# Reading the interface of a nanobody against an ArsR/SmtB regulator

The starting design is a 119-residue nanobody (VHH), modelled with all three CDR loops against an ArsR/SmtB family metalloregulator, a transcription factor from Actinomycetota. Every structure and every effect on binding here comes from a computer prediction, and none is measured.

Target sequence: MNDADAVFAALADGTRRELLRAIATSGPTTATQLASTRHITRQAVAKHLSVLSDAGLVSGHRDGREVRFHADTEPLAAAREWIDATGAAWDRRLGRLRDLLNGPE

Starting design: QLQLVESGGGLVQPGGSLRLSCEASGFVLRINRMGWYRQAPGKQRELVAFIRSLGSTRYADSVKGRFTISRDNAKNTVYLQMNSLRPEDTAIYYCAARQQVDMTVDDYWGKGTPVTVSS

The two are predicted to dock like this:
């Protein structure tokens, strides 16, 4: 599995997307704090954070007895590159079709 | 603890090439990414390049097309091929690795290897 595949797999779940956004916008936080404003258990949050962490999208930093999670946007670059390349290929296909339908310019 | 040993730095003329290597040894667990940062005198340490465990790479804009990072997983070693070197590439180059245990990461740094690009 390449890095883009790992990112897409981790973000296929709506809860994981929301958790990543929350960490990215609100700054470092704990599993307990994330669970406190959501209708899921701390254990469920921890499982989601594990999946995000395996994809490199969050990282835990130990602070005393707690772990505070930070968002890491660097893995998103691989997914963004895939999206951009796929879009460019599609745009080239549309350009060829447009040329066929409209004739020589 | 994870230990990082750099080699390959030195003095080179503008336009020249160098190849840096960094070997991870000791208690080696899952390494999320390995790469290189550099620090010129009076400046902050900046990313040069890294390679993630699954193979994707990232480069600073200033080195794209000139530098190539690669990895030998069997040796836990990363390489930085630096081509078309310029005086502004002069810096101490630090190997860095992010090791992951469960959901927690620790960052490790080498001692640095100096690179001087000068006539």
């Amino acid at each position: 599995m390449n890095d883009a595949d790992a990112v897409f797999a981790a973000l296929a779940d709506g809860t994981r997307r929301e958790l990543l956004r929350a960490i990215a916008t609100s700054g470092p936080t704990t599993a307990t704090q994330l669970a406190s404003t959501r209708h899921i258990t701390r254990q469920a949050v921890a499982k989601h954070l594990s999946v995000l962490s395996d994809a490199g999208l969050v990282s835990g930093h130990r602070d005393g007895r707690e772990v505070r999670f930070h968002a890491d946007t660097e893995p998103l670059a691989a997914a963004r590159e895939w999206i951009d390349a796929t879009g460019a290929a599609w745009d080239r296909r549309l350009g060829r079709l447009r040329d066929l339908l409209n004739g020589p310019e | 603890q994870l230990q990082l040993v750099e080699s390959g730095g030195g003095l080179v003329q503008p336009g020249g090439s160098l190849r840096l290597s960094c070997e991870a040894s000791g208690f080696v667990l899952r390494i999320n990414r390995m790469g290189w940062y550099r620090q010129a005198p009076g400046k902050q340490r900046e990313l040069v390049a890294f390679i993630r465990s699954l193979g994707s790479t990232r480069y600073a804009d200033s080195v794209k097309g000139r530098f190539t990072i690669s990895r030998d997983n069997a040796k836990n070693t990363v390489y930085l091929q630096m081509n078309s070197l310029r005086p502004e590439d002069t810096a101490i180059y630090y190997c860095a690795a992010r090791q992951q245990v469960d959901m927690t990461v620790d960052d490790y740094w080498g001692k640095g290897t100096p690179v001087t690009v000068s006539s």

Residues are numbered sequentially along each chain, not by an antibody scheme. The binder's arginines form salt bridges with the target's acids: Arg30 with Asp54, Arg33 with Asp72 and Glu74, Arg52 with Asp3, Arg58 with Glu74, and Arg98 with Asp72. CDR2 covers the target's N-terminus, while CDR3 runs along the target strand around Gly60.

Each variant is built on the best design so far, called the parent, and is compared with it. Swaps carry forward only when a variant becomes the new parent.

## Variant 1

Binder arginine 30 goes to glutamate and methionine 103 to glutamine. Arg30 pairs with target Asp54, and Met103 rests against target Leu49, Ser50, Ser53 and Phe69. Is predicted binding tighter or looser after these swaps?

Looser. The model finds no convincing placement. Glutamate may repel Asp54, and glutamine may be too polar for a partly hydrophobic patch, but the two effects cannot be separated.

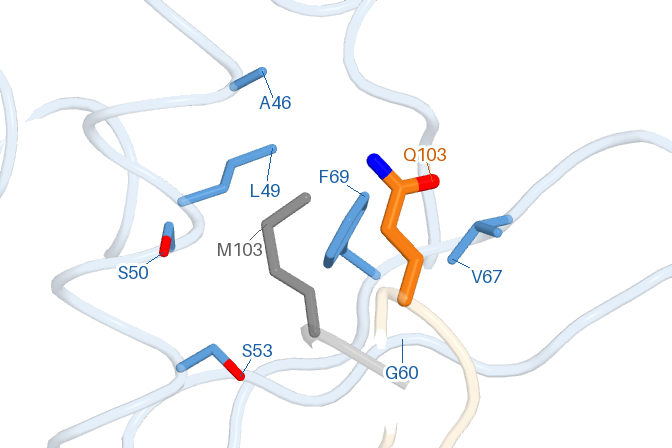
Methionine 103 to glutamine, overlaid on the parent's pose, with the old side chain gray, the new one orange, and target residues including Leu49 and Phe69 blue. Dashes in these pictures mark polar contacts in a single prediction; a bond that most other predictions lack is treated as absent in the text.

## Variant 2

In CDR3, methionine 103 goes to glycine and valine 105 to alanine. Met103 covers the target's Leu49 and Phe69, Val105 lies against its Ser59 and His61, and both make backbone hydrogen bonds with its Gly60. Is the pair predicted to help, hurt or be neutral?

It hurts, and the pose becomes uncertain. Both side chains shrink, so lost packing is a likely cause, though neither swap is tested alone here.

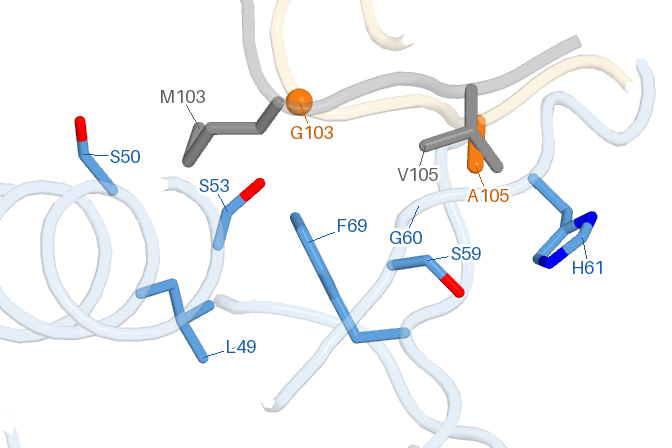
Methionine 103 to glycine and valine 105 to alanine, overlaid on the parent's pose near target Leu49, Ser59, His61 and Phe69.

## Variant 3

The binder's Thr104 only grazes target Gly60, Arg62 and Val67. Does threonine 104 to asparagine give better predicted affinity than the parent has?

No, poorer predicted affinity, with no reliable pose. Such light contacts do not explain the loss, although the branched threonine may help keep this stretch of CDR3 extended.

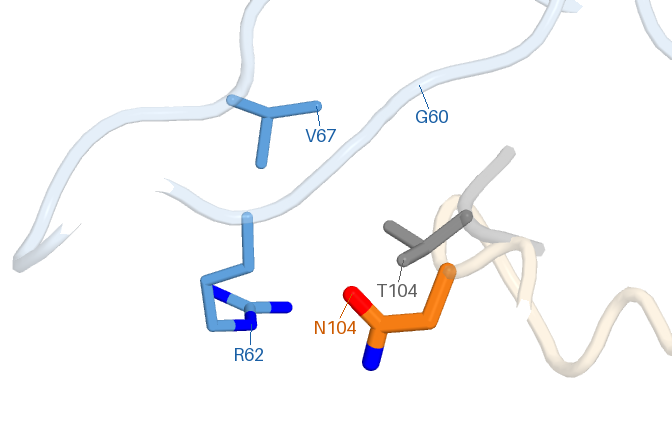
Threonine 104 to asparagine, placed on the parent's pose beside target Gly60, Arg62 and Val67.

## Variant 4

Binder valine 105, which sits against target Ser59 and His61, goes to aspartate. Would this variant be expected to bind better or worse than the parent?

Worse than the parent. No dependable complex emerges. A negative charge is probably unwelcome on a target face that already carries Asp72 and Glu74.

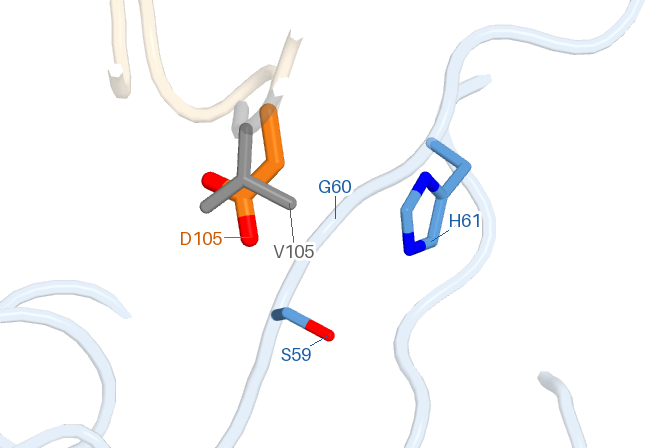
Valine 105 to aspartate, with target Ser59, Gly60 and His61.

## Variant 5

The binder's Met103 nestles among target Leu49, Ser50, Ser53 and Phe69. How would methionine 103 to glycine, on its own, change modelled engagement with the target?

It weakens engagement, and the model cannot place the binder with confidence. Glycine can still make backbone hydrogen bonds, but it presumably leaves the patch uncovered and the loop more flexible.

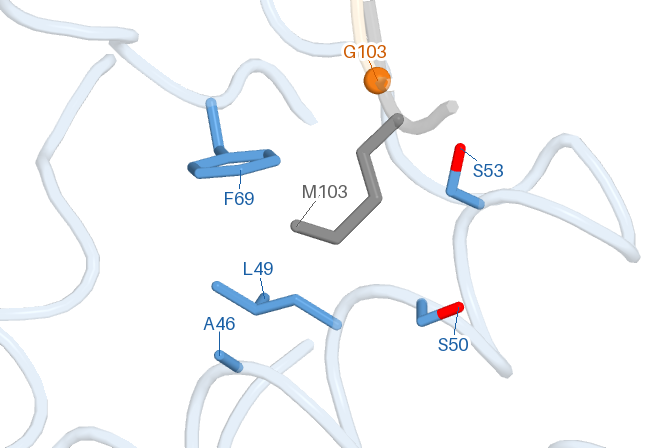
Methionine 103 to glycine, overlaid on the parent's pose near target Leu49, Ser50, Ser53 and Phe69.

## Variant 6

Binder arginine 33 goes to alanine and phenylalanine 50 to isoleucine. Arg33 bridges target Asp72 and Glu74, and the Phe50 ring leans on that same glutamate. In the computational model, do these swaps tighten or loosen the complex?

They loosen it, leaving no trustworthy pose. Losing the salt bridges, the ring's support or both could be responsible.

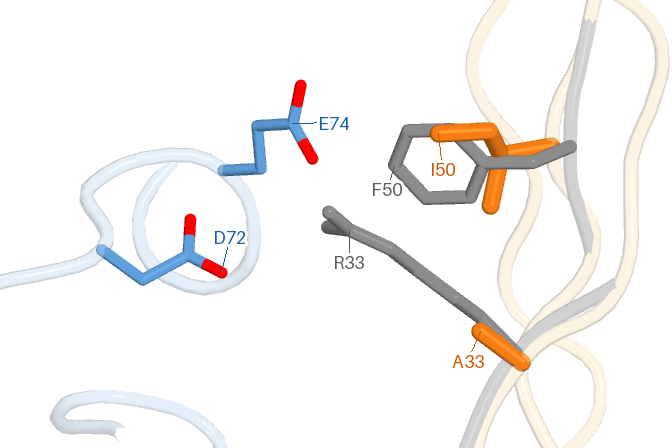
Arginine 33 to alanine and phenylalanine 50 to isoleucine, set on the parent's pose by target Asp72 and Glu74.

## Variant 7

The binder's Val105 touches target Ser59 and His61 and shares a backbone hydrogen bond with Gly60. Is predicted binding tighter or looser after valine 105 to asparagine?

Tighter, and this variant becomes the parent. Asn105 keeps only the packing against Ser59. Elsewhere, binder Arg52 gains contact with target Ala78, and the backbones of binder Leu54 and Gly55 hydrogen-bond to target Asp3. The local contacts do not explain the gain; the uncharged replacement may let the whole binder settle differently.

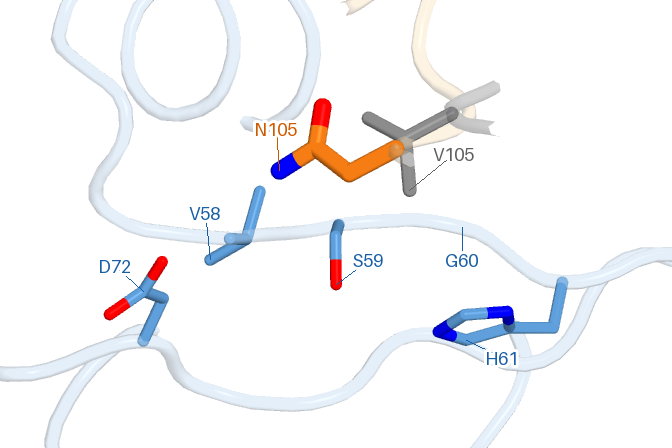
Valine 105 to asparagine, beside target Val58 through His61 and Asp72.

## Variant 8

In CDR2, Ser53 makes only glancing contact with target Asp3. Is serine 53 to arginine predicted to help, hurt or be neutral?

It hurts badly, and no clear pose remains. The serine's faint contact cannot account for this. Arginine would seem to suit the nearby acids, but its bulk may be hard to accommodate in this parent.

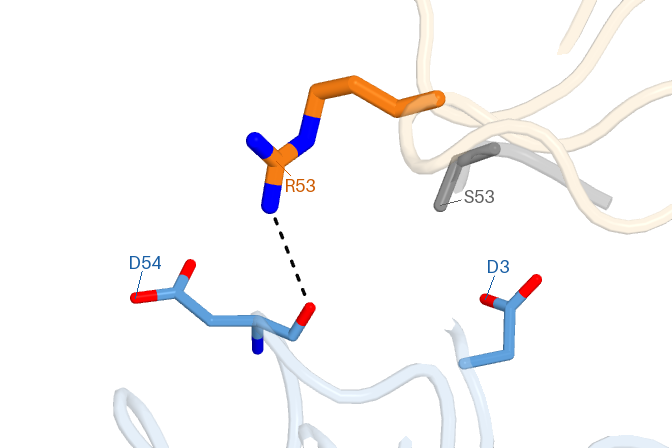
Binder serine 53 to arginine, with target Asp3 and Asp54.

## Variant 9

In CDR1, Arg30 lies against target Asp54, forming a salt bridge and a hydrogen bond to its backbone. Does arginine 30 to phenylalanine give better predicted affinity than the parent has?

No, far poorer predicted affinity, and the placement is unresolved. A phenyl ring offers neither a positive charge nor a hydrogen-bond donor, which probably makes it a poor partner for aspartate.

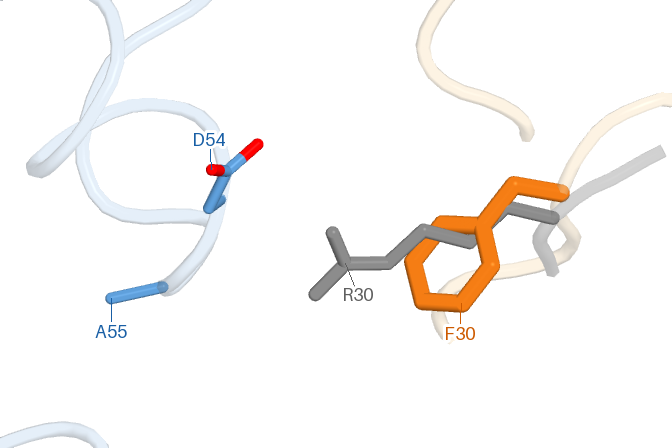
Arginine 30 to phenylalanine, overlaid on the parent's pose next to target Asp54 and Ala55.

## Variant 10

Binder threonine 57, which just brushes target Glu81, goes to isoleucine. Would this variant be expected to bind better or worse than the parent?

Neither; it is about the same, so the parent stays. Ile57 makes no consistent target contact, which suggests a peripheral position. Hydrogen bonds appear from binder Ser53 to target Asp3 and from the binder's Asn105 backbone to target Ser59, and binder Arg58 is no longer close to the like-charged target Arg80, all without net benefit.

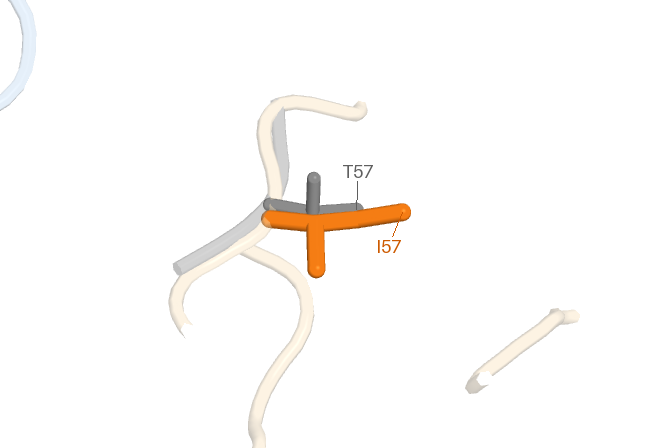
Threonine 57 to isoleucine, with no target residue near enough to draw.

## Variant 11

In CDR3, aspartate 102 goes to asparagine and asparagine 105 to alanine. Asp102 skims target Ser53, while Asn105 rests on target Ser59. How would the pair change modelled engagement?

It strengthens engagement greatly, and both swaps enter the new parent. Asn102 still only skims Ser53, the Ala105 backbone hydrogen-bonds to target His61, and binder Arg98 now presses against target Asp72. Removing a negative charge may suit this acidic target, and alanine may fit closer to the strand, but neither swap can take the credit alone.

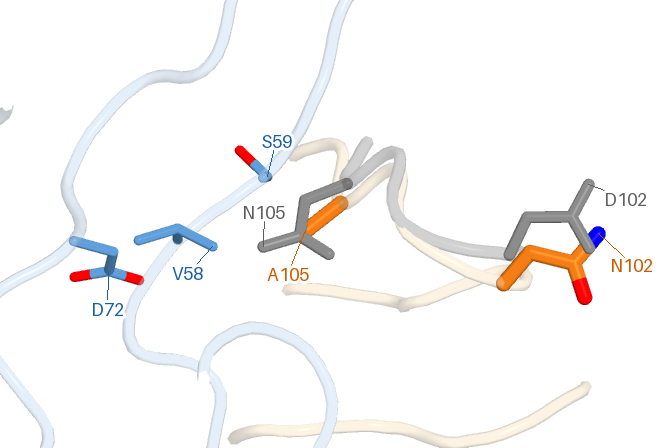
Aspartate 102 to asparagine and asparagine 105 to alanine, with target Val58, Ser59 and Asp72.

## Variant 12

In this parent, binder Arg52 contacts target Asp3 and Ala78 and forms a salt bridge with Glu74. In the computational model, does arginine 52 to isoleucine tighten or loosen the complex?

It loosens the complex severely, with no credible pose. Isoleucine is shorter and uncharged, so it probably can neither span these residues nor offset their negative charge.

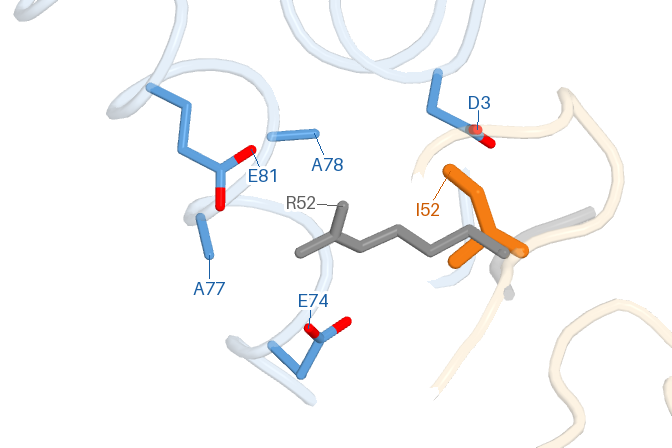
Arginine 52 to isoleucine, placed on the parent's pose among target Asp3, Glu74, Ala78 and Glu81.

## Variant 13

Binder arginine 52 goes to tyrosine, as does serine 56. Arg52 pairs with target Glu74, and Ser56 holds target Asp3 through side-chain and backbone hydrogen bonds. Is predicted binding tighter or looser afterwards?

Much looser, and the model settles on no firm arrangement. The lost charge, crowding of Asp3 by the large rings, or both may be to blame.

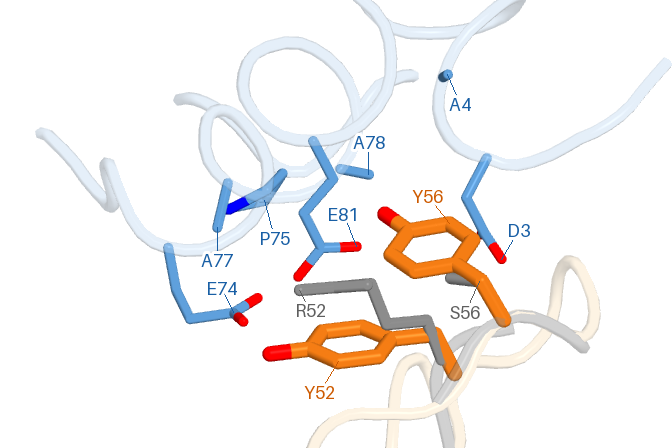
Arginine 52 to tyrosine and serine 56 to tyrosine, overlaid on the parent's pose near target Asp3, Glu74 and Ala78.

## Variant 14

Binder arginine 58 goes to asparagine and alanine 105 to valine. Arg58 forms a salt bridge with target Glu74 but also sits near target Arg80, and the Ala105 backbone bonds to target His61. Is the pair predicted to help, hurt or be neutral?

It hurts a great deal, leaving the pose in doubt. Any relief from repulsion by Arg80 seems outweighed by the lost salt bridge, the bulkier residue at 105, or both.

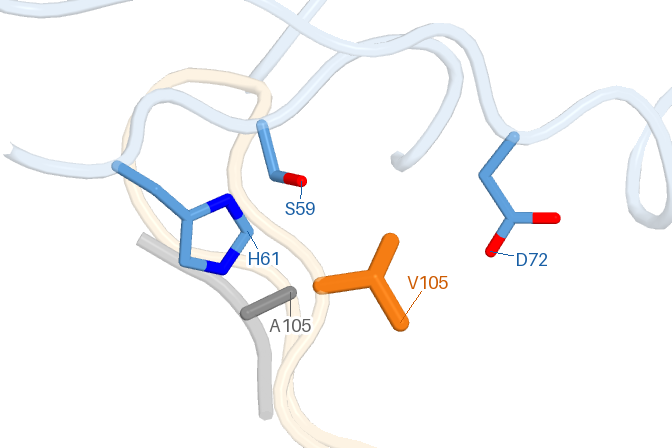
Alanine 105 to valine, set on the parent's pose beside target Ser59, His61 and Asp72.

## Variant 15

The binder's Leu54 lies across target Met1, Asn2 and Asp3, with its backbone bonded to Asp3. Does leucine 54 to glutamine give better predicted affinity than the parent has?

No, predicted affinity is far poorer, with no reliable pose. Glutamine could offer the same backbone bond, so leucine's nonpolar packing against the N-terminus is probably what matters.

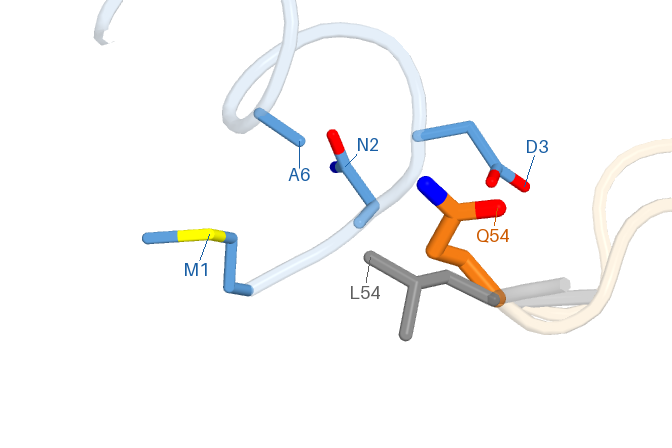
Leucine 54 to glutamine, overlaid on the parent's pose with target Met1, Asn2, Asp3 and Ala6.

## Variant 16

Binder leucine 54 goes to asparagine and methionine 103 to glycine. Leu54 covers the target's N-terminus, and Met103 covers its Leu49 and Phe69 patch. Would this variant be expected to bind better or worse than the parent?

Far worse, and its placement is uncertain. Hydrophobic packing is probably lost at both sites. Glycine at 103 already hurts alone in variant 5, but the share due to Asn54 is unknown.

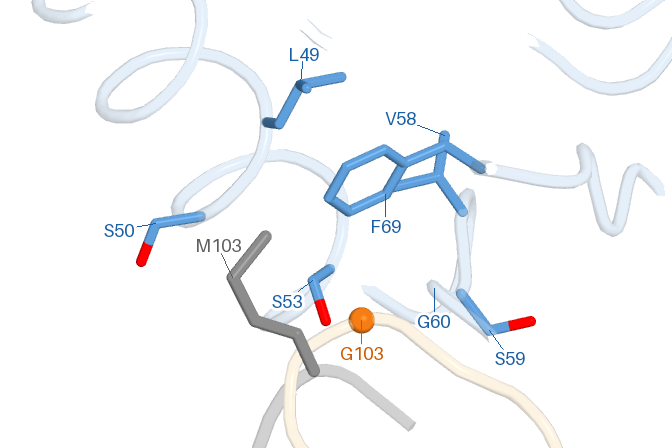
Methionine 103 to glycine, placed on the parent's pose near target Leu49, Ser53, Gly60 and Phe69.

## Variant 17

The binder's Met103 still fits against target Leu49, Ser50, Ser53 and Phe69. How would methionine 103 to histidine change modelled engagement?

It weakens engagement sharply, and no convincing complex forms. Together with the glycine result, this suggests that the patch favors a flexible, nonpolar chain, which a rigid, polar ring cannot imitate.

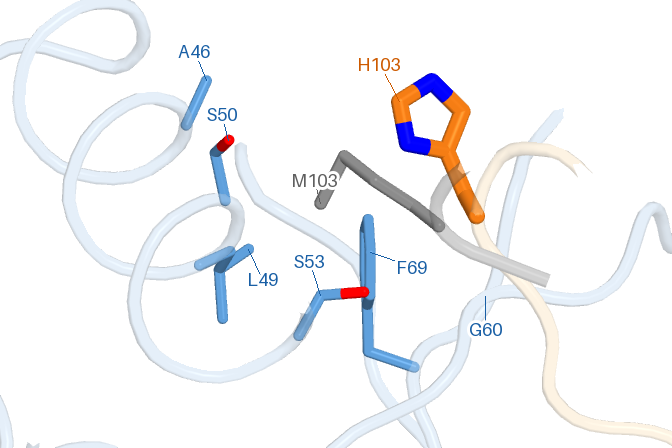
Methionine 103 to histidine, overlaid on the parent's pose among target Leu49, Ser50, Ser53 and Phe69.

## Variant 18

Binder serine 53, still only grazing target Asp3, goes to arginine, now in a parent carrying Asn102 and Ala105. In the computational model, does this tighten or loosen the complex?

It tightens the complex, giving a new parent. Arg53 itself only brushes target Asp3 and Asp54. Elsewhere, binder Arg52 gains a salt bridge with target Glu81, while binder Arg30 and Thr104 gain packing against target Asp54 and His61, respectively. The same swap fares far worse in variant 8, so the intervening CDR3 changes may allow a pose in which the extra positive charge is useful.

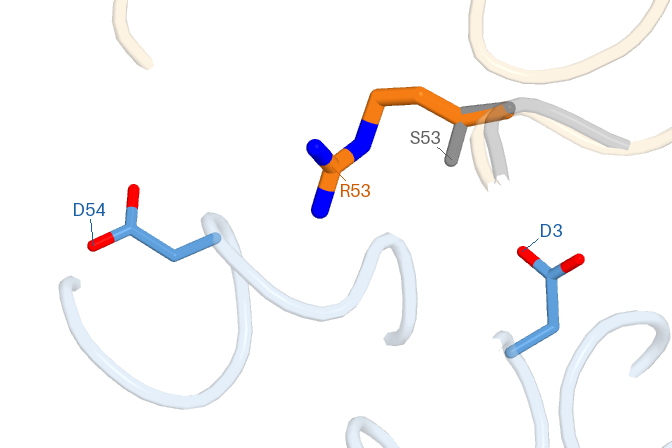
Binder serine 53 to arginine, shown beside target Asp3 and Asp54.

## Variant 19

The backbone of binder Ala105 now hydrogen-bonds to target Ser59 and His61. Is predicted binding tighter or looser after alanine 105 to valine?

Looser, so alanine stays. Val105 rests on Ser59 without those bonds. Binder Thr104 loses its hydrogen bond to target Gly60 and its packing against His61, and binder Arg98 no longer presses on target Asp72. The branched side chain probably keeps CDR3 from lying snugly along the strand.

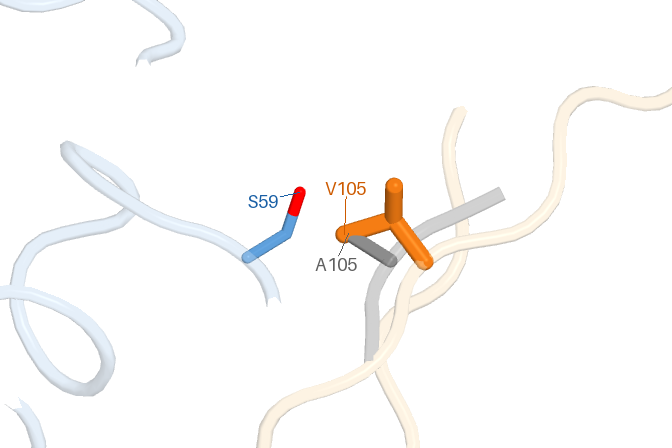
Alanine 105 to valine, with target Ser59.

## What this target wants from a binder

The best design of the series is variant 18, which is predicted to bind far better than the starting design. It differs by serine 53 to arginine, aspartate 102 to asparagine and valine 105 to alanine.

Final design: QLQLVESGGGLVQPGGSLRLSCEASGFVLRINRMGWYRQAPGKQRELVAFIRRLGSTRYADSVKGRFTISRDNAKNTVYLQMNSLRPEDTAIYYCAARQQVNMTADDYWGKGTPVTVSS

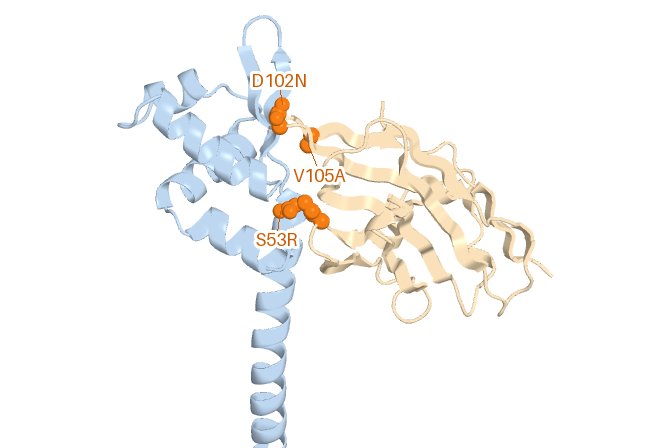
The whole final complex, with the target pale blue, the binder pale orange and the side chains that differ from the start as orange spheres.

The predictions favor a positively charged face against the target's acids. Binder Arg30 meets target Asp54, while binder Arg33, Arg52, Arg58 and Arg98 surround target Asp72, Glu74 and Glu81. Single swaps support arginine at 30 and 52. The case for 33 and 58 rests on paired swaps, and that for 98 on contacts alone. Arginine at 53 helps in only one of the two parents tried, so its value depends on the rest of the binder.

They also favor nonpolar anchors, with binder Leu54 on the target's N-terminus and Met103 on its Leu49 and Phe69 patch. Hydrogen bonds surround these anchors: binder residues 54 to 56 hold target Asp3, binder Gln100 holds target Ser53, and binder residues 103 to 106 follow the target strand from Ser59 to His61. That stretch does best with threonine at 104 and a small, uncharged residue at 105.

The changes to avoid, according to the predictions, are removing the interface arginines, shrinking Met103, making either anchor polar, and placing an acid or a branched side chain at position 105.